# Nanobody substitutions against a pyridoxamine 5'-phosphate oxidase N-terminal domain-containing protein

The target is a pyridoxamine 5'-phosphate oxidase N-terminal domain-containing protein from Eubacteriales.

Target sequence: MAKIPKEALDVLASPNTLKMLGTVNKAGIPNAAIIATAGAVDEETIVFAELAVKKTKENLLDNKRFTLTVLAPTGEGYQIKGTFQEFQERGPVADAISEKVFAMLKKEIRAAGIGKAEEVYSVSLKNPGAKLA

Starting nanobody, numbered sequentially along the chain: QVQLAESGGGLVQAGGSLRLSCAASGRTISPFEMGWFRQAPGKERDFVAGILTILGWTYYADSVKGRFTITRDNYKNTLYLQMDSLKPEDTAVYYCKGSYLGKGLRSYYDVWGQGTLVTVSS

Folding the sequences together gives this model.
């Protein structure tokens, strides 16, 4: 497991970022989903809402592999490669995200997805591809 | 253990502004959610503003929307409440709350500050 750098944690916690969750199916075909609800609860743990991500969910349950890519408007960007752990239908994080997603989007989520960071890379325009953790 | 301490309260005329701070000390764990609450004399403690810190999303009670702004400085572990266009009805003791994860992400505990008094005179 990797320790997510503070800079990446800060960008993940910013509301004005583009976030994308990458997964792969059994046949090796990639999928990418835009996901505004992805963030980190600590230096190792990624969370996201299960919302309109059916292919993503199928891929995660099949092989647990994902990437989370975040890009700030400044061009600062990070990619976290990780391993999916579980969906939690209840709990403080799941409930908080569900409440706020419903308030903002009038959409209900089924669960919060939980993943662990394995590697962290810069995808910033000025430092693309550097392994940070 | 995390401890929260509010500051910045005081006496201000209606229409004025005030900025509250809430500093976290002790253990350096991060909360998943923080907020401001207030309690006027003889009333229950009411929600004012919150931030879901893991996503940076902010939200407000209807009575303060457009007048109050919640922000957080991750480097200083400090939560702020900028209060503009203050009214006598905003007079209360203001409390900071942080919600912190327990093991396995399946439980949490709240930490409250001791409060700071804001008085808005007409």
């Amino acid at each position: 497991m990797a320790k997510i750098p503070k800079e990446a944690l800060d960008v993940l916690a910013s509301p004005n970022t583009l976030k994308m969750l990458g997964t792969v199916n059994k046949a090796g075909i990639p999928n990418a989903a835009i996901i505004a609800t992805a963030g980190a609860v600590d230096e190792e743990t990624i969370v996201f809402a299960e919302l309109a991500v059916k292919k993503t969910k199928e891929n995660l349950l099949d092989n647990k592999r994902f990437t989370l890519t975040v890009l700030a408007p400044t061009g600062e960007g990070y990619q976290i490669k990780g391993t999916f752990q579980e969906f939690q239908e209840r709990g403080p994080v799941a409930d908080a995200i569900s409440e706020k997603v419903f308030a903002m989007l009038k959409k209900e989520i089924r669960a919060a997805g939980i993943g662990k960071a394995e590697e962290v890379y810069s995808v910033s325009l000025k430092n693309p591809g550097a392994k940070l953790a | 253990q995390v401890q929260l301490a509010e500051s910045g309260g005081g006496l201000v005329q209606a229409g004025g502004s005030l900025r509250l701070s809430c500093a976290a000390s002790g253990r350096t764990i991060s909360p998943f959610e923080m907020g401001w609450f207030r309690q006027a004399p003889g009333k229950e403690r009411d929600f004012v503003a919150g931030i879901l810190t893991i996503l940076g999303w902010t939200y407000y009670a209807d009575s303060v929307k457009g007048r109050f702004t919640i922000t957080r400085d991750n480097y200083k572990n400090t939560l702020y409440l900028q209060m503009d266009s203050l009214k006598p009805e905003d007079t209360a003791v203001y409390y900071c709350k942080g919600s912190y994860l327990g093991k396995g992400l399946r439980s949490y505990y709240d930490v409250w500050g001791q409060g700071t008094l804001v008085t808005v005179s007409s």

All structures and binding effects here come from computation rather than measurement.

Step 1. G56->F in CDR2 gives a far poorer predicted binder than the starting design, our first reference. The glycine forms a backbone-to-backbone hydrogen bond with target A13, whereas the variant cannot be placed reliably. A bulky ring may not fit where the chains come so close. G56 stays.

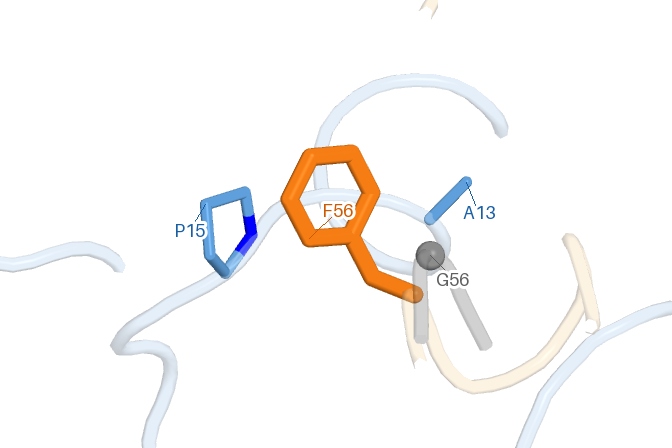
G56->F near target A13 and P15, with the old side chain gray, the new one orange and target residues blue. These views use one predicted model apiece and draw its polar contacts as dashes; the text counts only contacts that most of the models share.

Step 2. With L52->V, L55->M and W57->Y in CDR2, predicted affinity falls sharply. In the reference, L52 rests on target I97 and K100, L55 on target T37 and A38, and W57 on target T37, K100, V101 and M104. The variant has no dependable binding geometry, so no single substitution can be blamed. None is kept.

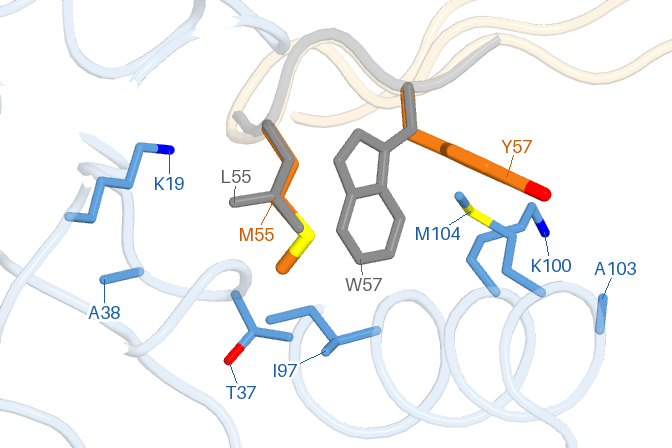
L55->M and W57->Y overlaid on the reference pose, near target T37, A38, I97 and K100.

Step 3. S107->R in CDR3 leaves predicted affinity about level. Both side chains only graze target P92, suggesting that this position contributes little. Elsewhere, binder F32 trades target P92 for V41 and V93, and binder I54 loses target I97. The reference stands.

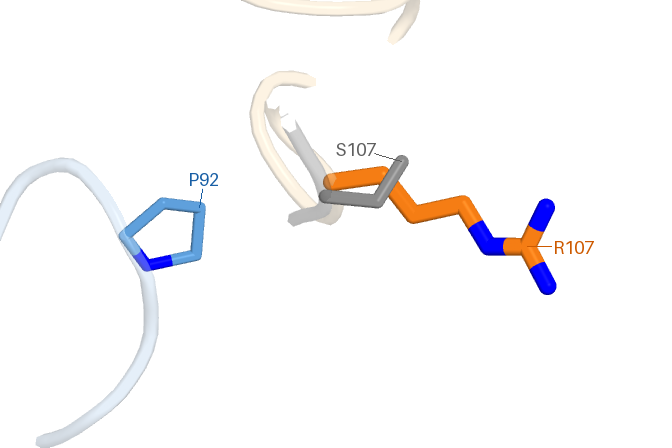
S107->R beside target P92.

Step 4. L101->R in CDR3 is predicted to destabilize the complex severely. The leucine lies against target V41, P92 and V93, and with arginine the model finds no convincing arrangement. Burying a charge on this nonpolar patch is probably costly. Leucine remains.

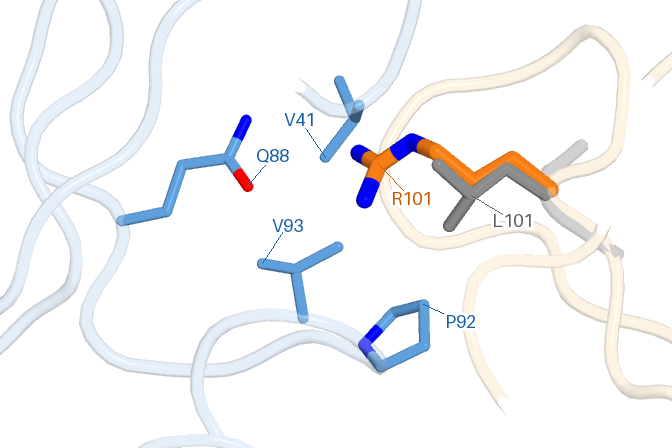
L101->R overlaid on the reference pose, near target V41, Q88, P92 and V93.

Step 5. W57->Y in CDR2, with L105->D and Y108->E in CDR3, ranks far worse. Binder L105 normally meets target V41 and I114, and Y108 covers target P92. The new contacts are too uncertain to read. Acids plausibly suit these nonpolar partners badly, though the change at 57 could also contribute. All three are dropped.

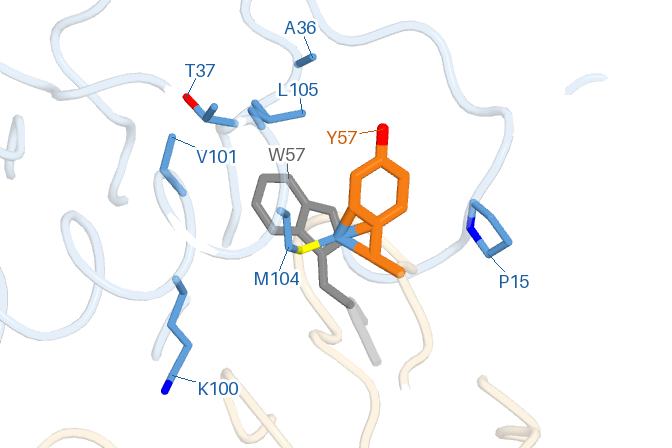
W57->Y near target T37, K100, V101 and M104.

Step 6. L52->F, L55->N and W57->L in CDR2 make the nanobody much less likely to bind, by the model. These positions cover the target's largely nonpolar surface around T37, A38 and I97, and the variant has no trustworthy pose. Reshaping all three while adding a polar amide may spoil the fit. The reference holds.

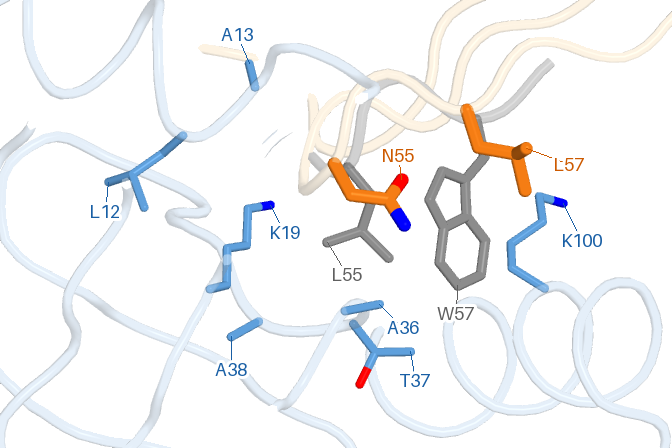
L55->N and W57->L near target A13, T37, A38 and K100.

Step 7. With E33->R in CDR1 and I54->Y and L55->M in CDR2, predicted affinity rises. Position 33 gives up a salt bridge to target K100 and finds no steady partner. Where I54 touched target V41 and I97, the larger tyrosine spans L9, A40, V41, D42 and E43. Position 55 moves from target T37 and A38 to G39, V47 and I97. Binder G56 loses its hydrogen bond, but T58 and Y59 gain bonds to target K100 and A96, respectively. Broader coverage may explain the gain, which belongs to the set as a whole. This becomes the reference.

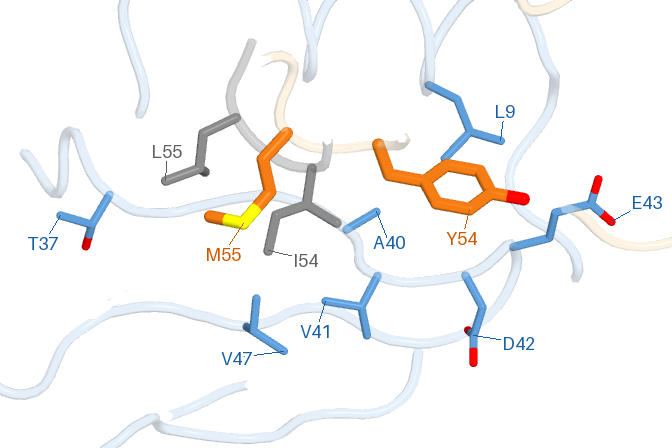
L55->M and I54->Y among target L9, A40, V41, D42, E43 and V47.

Step 8. Y54->I in CDR2, with L105->I and R106->Y in CDR3, yields a much poorer predicted binder. The set removes the broad tyrosine contact, reshapes the side chain on target I114, and takes away the arginine that pairs with target E86 and leans on Q88. Without a reliable pose, these effects cannot be separated. Nothing carries forward.

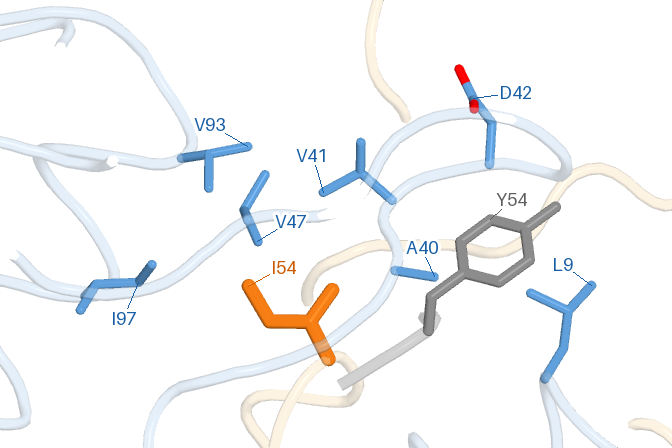
Y54->I near target L9, A40, V41, D42 and I97.

Step 9. W57->Y alone, in CDR2, ranks worse. Tryptophan reaches target T37, I97 and K100, while tyrosine meets K100 and M104. Binder Y54 also shifts, leaving target L9 and D42 for G39, V47 and I97. With these neighbors, the larger ring seems to support the loop better, so W57 is retained.

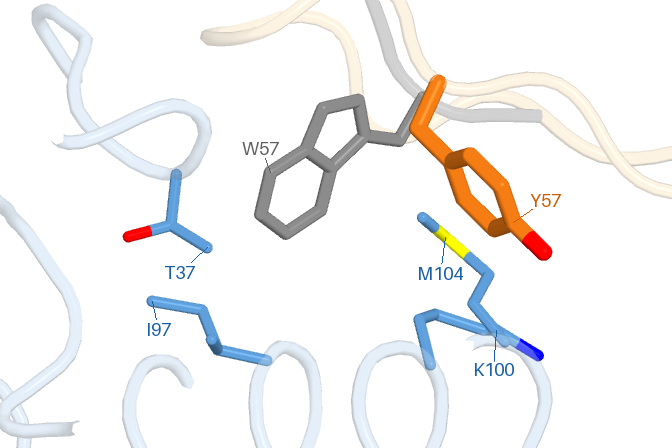
W57->Y near target T37, I97, K100 and M104.

Step 10. Predicted affinity falls steeply with L52->R and Y54->N in CDR2 and L105->F in CDR3. In the reference, L52 rests on target A96, Y54 spreads over target L9 and A40 through E43, and L105 touches target I114. The variant's placement is uncertain, but an added charge, a lost ring and extra bulk are all possible causes. The set is discarded.

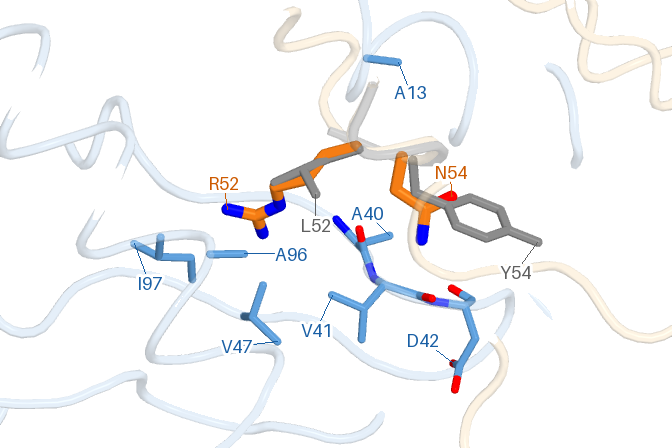
Y54->N and L52->R overlaid on the reference pose, near target A40, V41, D42 and A96.

Step 11. T58->I in CDR2 ranks about the same. The backbone hydrogen bond to target K100 gives way to a glancing contact, so that bond appears dispensable. T58 stays.

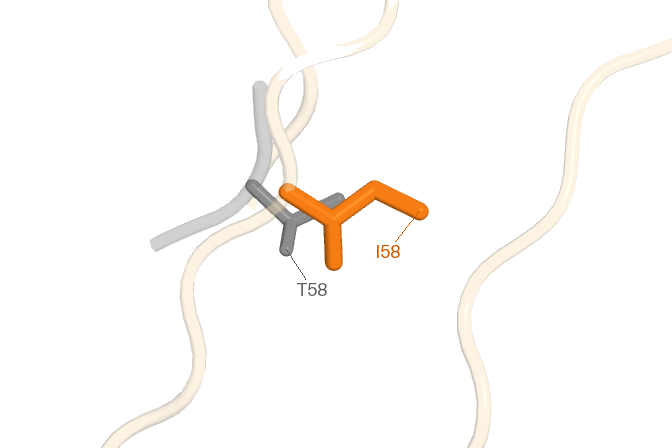
T58->I, with no target residue close enough to be drawn.

Step 12. G56->Y in CDR2, with L101->I and G104->Y in CDR3, is predicted to destabilize the complex greatly. Y56 turns a slight touch on target A13 into packing on A13 and P15. However, I101 keeps target V41 and V93 while losing P92, and Y104 loses the glycine's backbone hydrogen bond to target Q88. The hydrogen bonds from binder T58 and Y59 also disappear. Rings in place of glycines may distort the loops. The reference is unchanged.

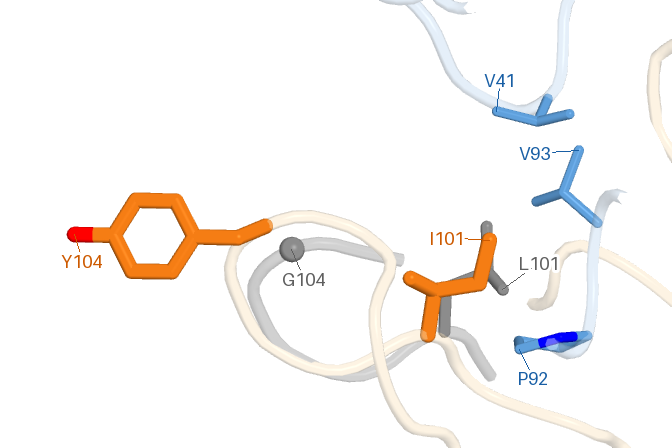
L101->I and G104->Y near target V41, P92 and V93.

Step 13. Y108->S in CDR3 makes a better predicted binder. Serine still contacts target P92, and binder F32 gains packing on target V41, V93 and A96. Removing the large ring may let F32 settle onto this nonpolar patch, so a smaller side chain can help through another residue. This is the new reference.

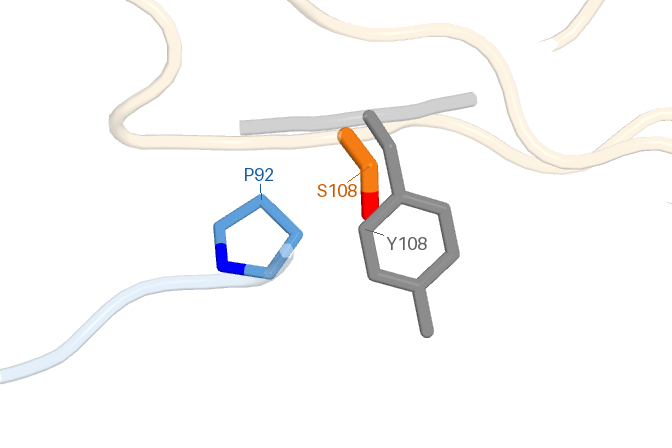
Y108->S beside target P92.

Step 14. L105->V, R106->F and S108->K in CDR3 leave the nanobody less likely to bind, by the model. V105 adds target T45 and V93 to the leucine's I114 contact, and K108 stays on target P92. F106, however, loses the salt bridge to target E86 and merely brushes Q88 and R90 through P92. The missing charge pair is a plausible cause, though it is not isolated. None is adopted.

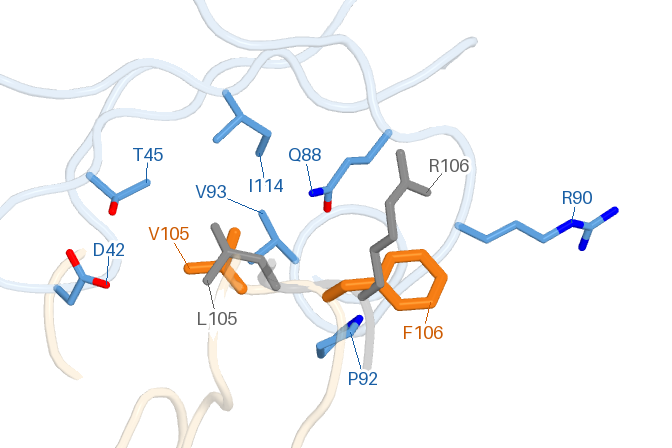
L105->V and R106->F near target T45, Q88, P92, V93 and I114.

Step 15. I29->S in CDR1, with L52->V and W57->Y in CDR2, is predicted to stabilize the complex. Position 29 has no steady contact before or after, and position 52 stays on target A96. Position 57 moves from target T37, I97 and K100 to the helical residues E99, K100 and A103. Binder R33 gains target A96 and M55 gains A96 and I97, while Y54 loses target V41 and E43. Since W57->Y alone ranked worse in step 9, its value probably depends on the surrounding residues. The variant becomes the reference.

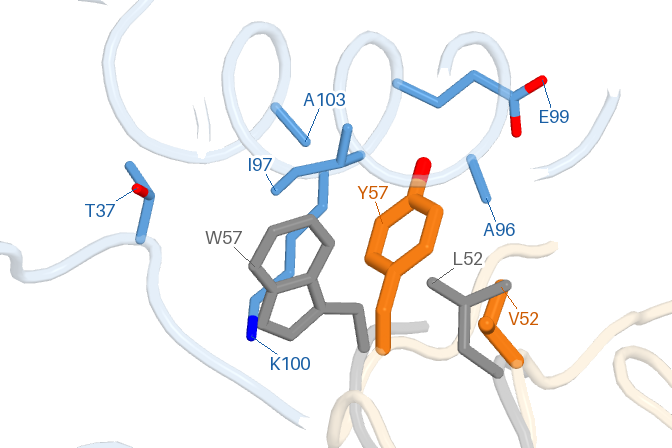
W57->Y and L52->V near target A96, I97, E99, K100 and A103.

Step 16. Predicted affinity falls with Y57->L in CDR2. Leucine keeps target E99 and K100 but misses A103, and binder R33 and V52 both lose target A96. New contacts from binder Y59 to target E99 and binder L101 to target V41 apparently do not compensate. An aromatic ring seems to cover this helix better, and Y57 stays.

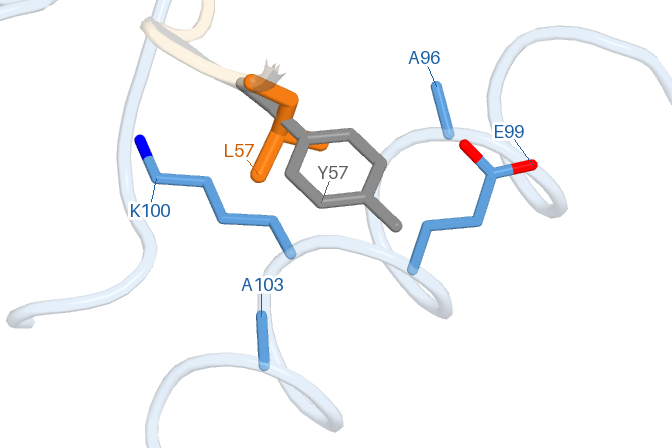
Y57->L near target A96, E99, K100 and A103.

Step 17. R33->E in CDR1, with L101->N and R106->E in CDR3, ranks far worse. In the reference, R33 and R106 form salt bridges with target E99 and E86, respectively, and L101 covers target P92 and V93. No credible pose emerges. Acids facing acids, and an amide on a nonpolar patch, could each contribute. The reference is kept.

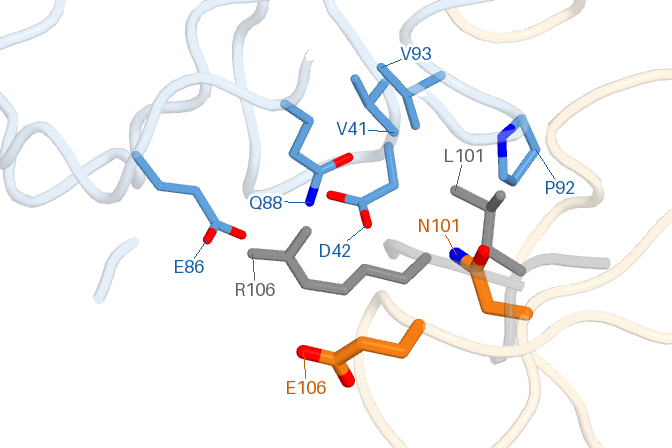
R106->E and L101->N overlaid on the reference pose, near target E86, Q88, P92 and V93.

The best design overall comes from step 15 and carries I29->S, E33->R, L52->V, I54->Y, L55->M, W57->Y and Y108->S. It ranks far better than the start, and its interface is predicted with confidence.

Final nanobody: QVQLAESGGGLVQAGGSLRLSCAASGRTSSPFRMGWFRQAPGKERDFVAGIVTYMGYTYYADSVKGRFTITRDNYKNTLYLQMDSLKPEDTAVYYCKGSYLGKGLRSSYDVWGQGTLVTVSS

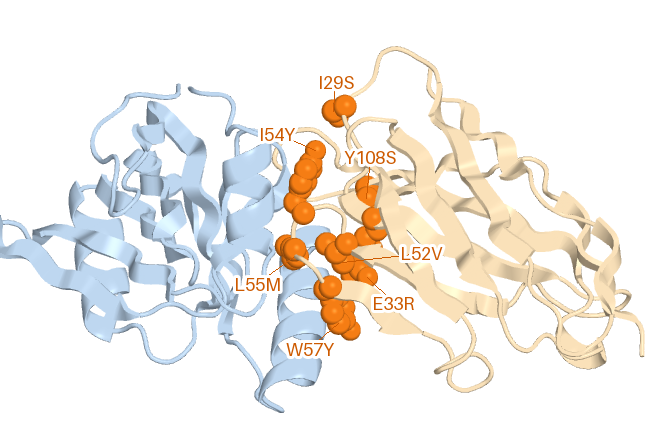
The final complex, with the target pale blue, the binder pale orange and side chains that differ from the start as orange spheres.

For this target, the predictions favor nonpolar coverage of V41 and the helical residues P92, V93, A96 and I97, supplied by binder F32, V52, M55 and L101. They favor aromatic rings on either side: binder Y54 against target L9, A40 and D42, and Y57 against target E99, K100 and A103, with the best ring at 57 depending on its neighbors. Arginines at binder 33 and 106 complement target E99 and E86, although neither was tested alone. Small residues suit binder 56, 104 and 108: G104 bonds to target Q88 through its backbone, and S108 appears to leave room for F32.

The clearest things to avoid, by the model, are a bulky ring at binder 56, arginine at 101 and leucine at 57. Combined substitutions also caution against acids in CDR3, a ring at 104 and giving up R106. The changes tried at binder 58 and 107 make little predicted difference.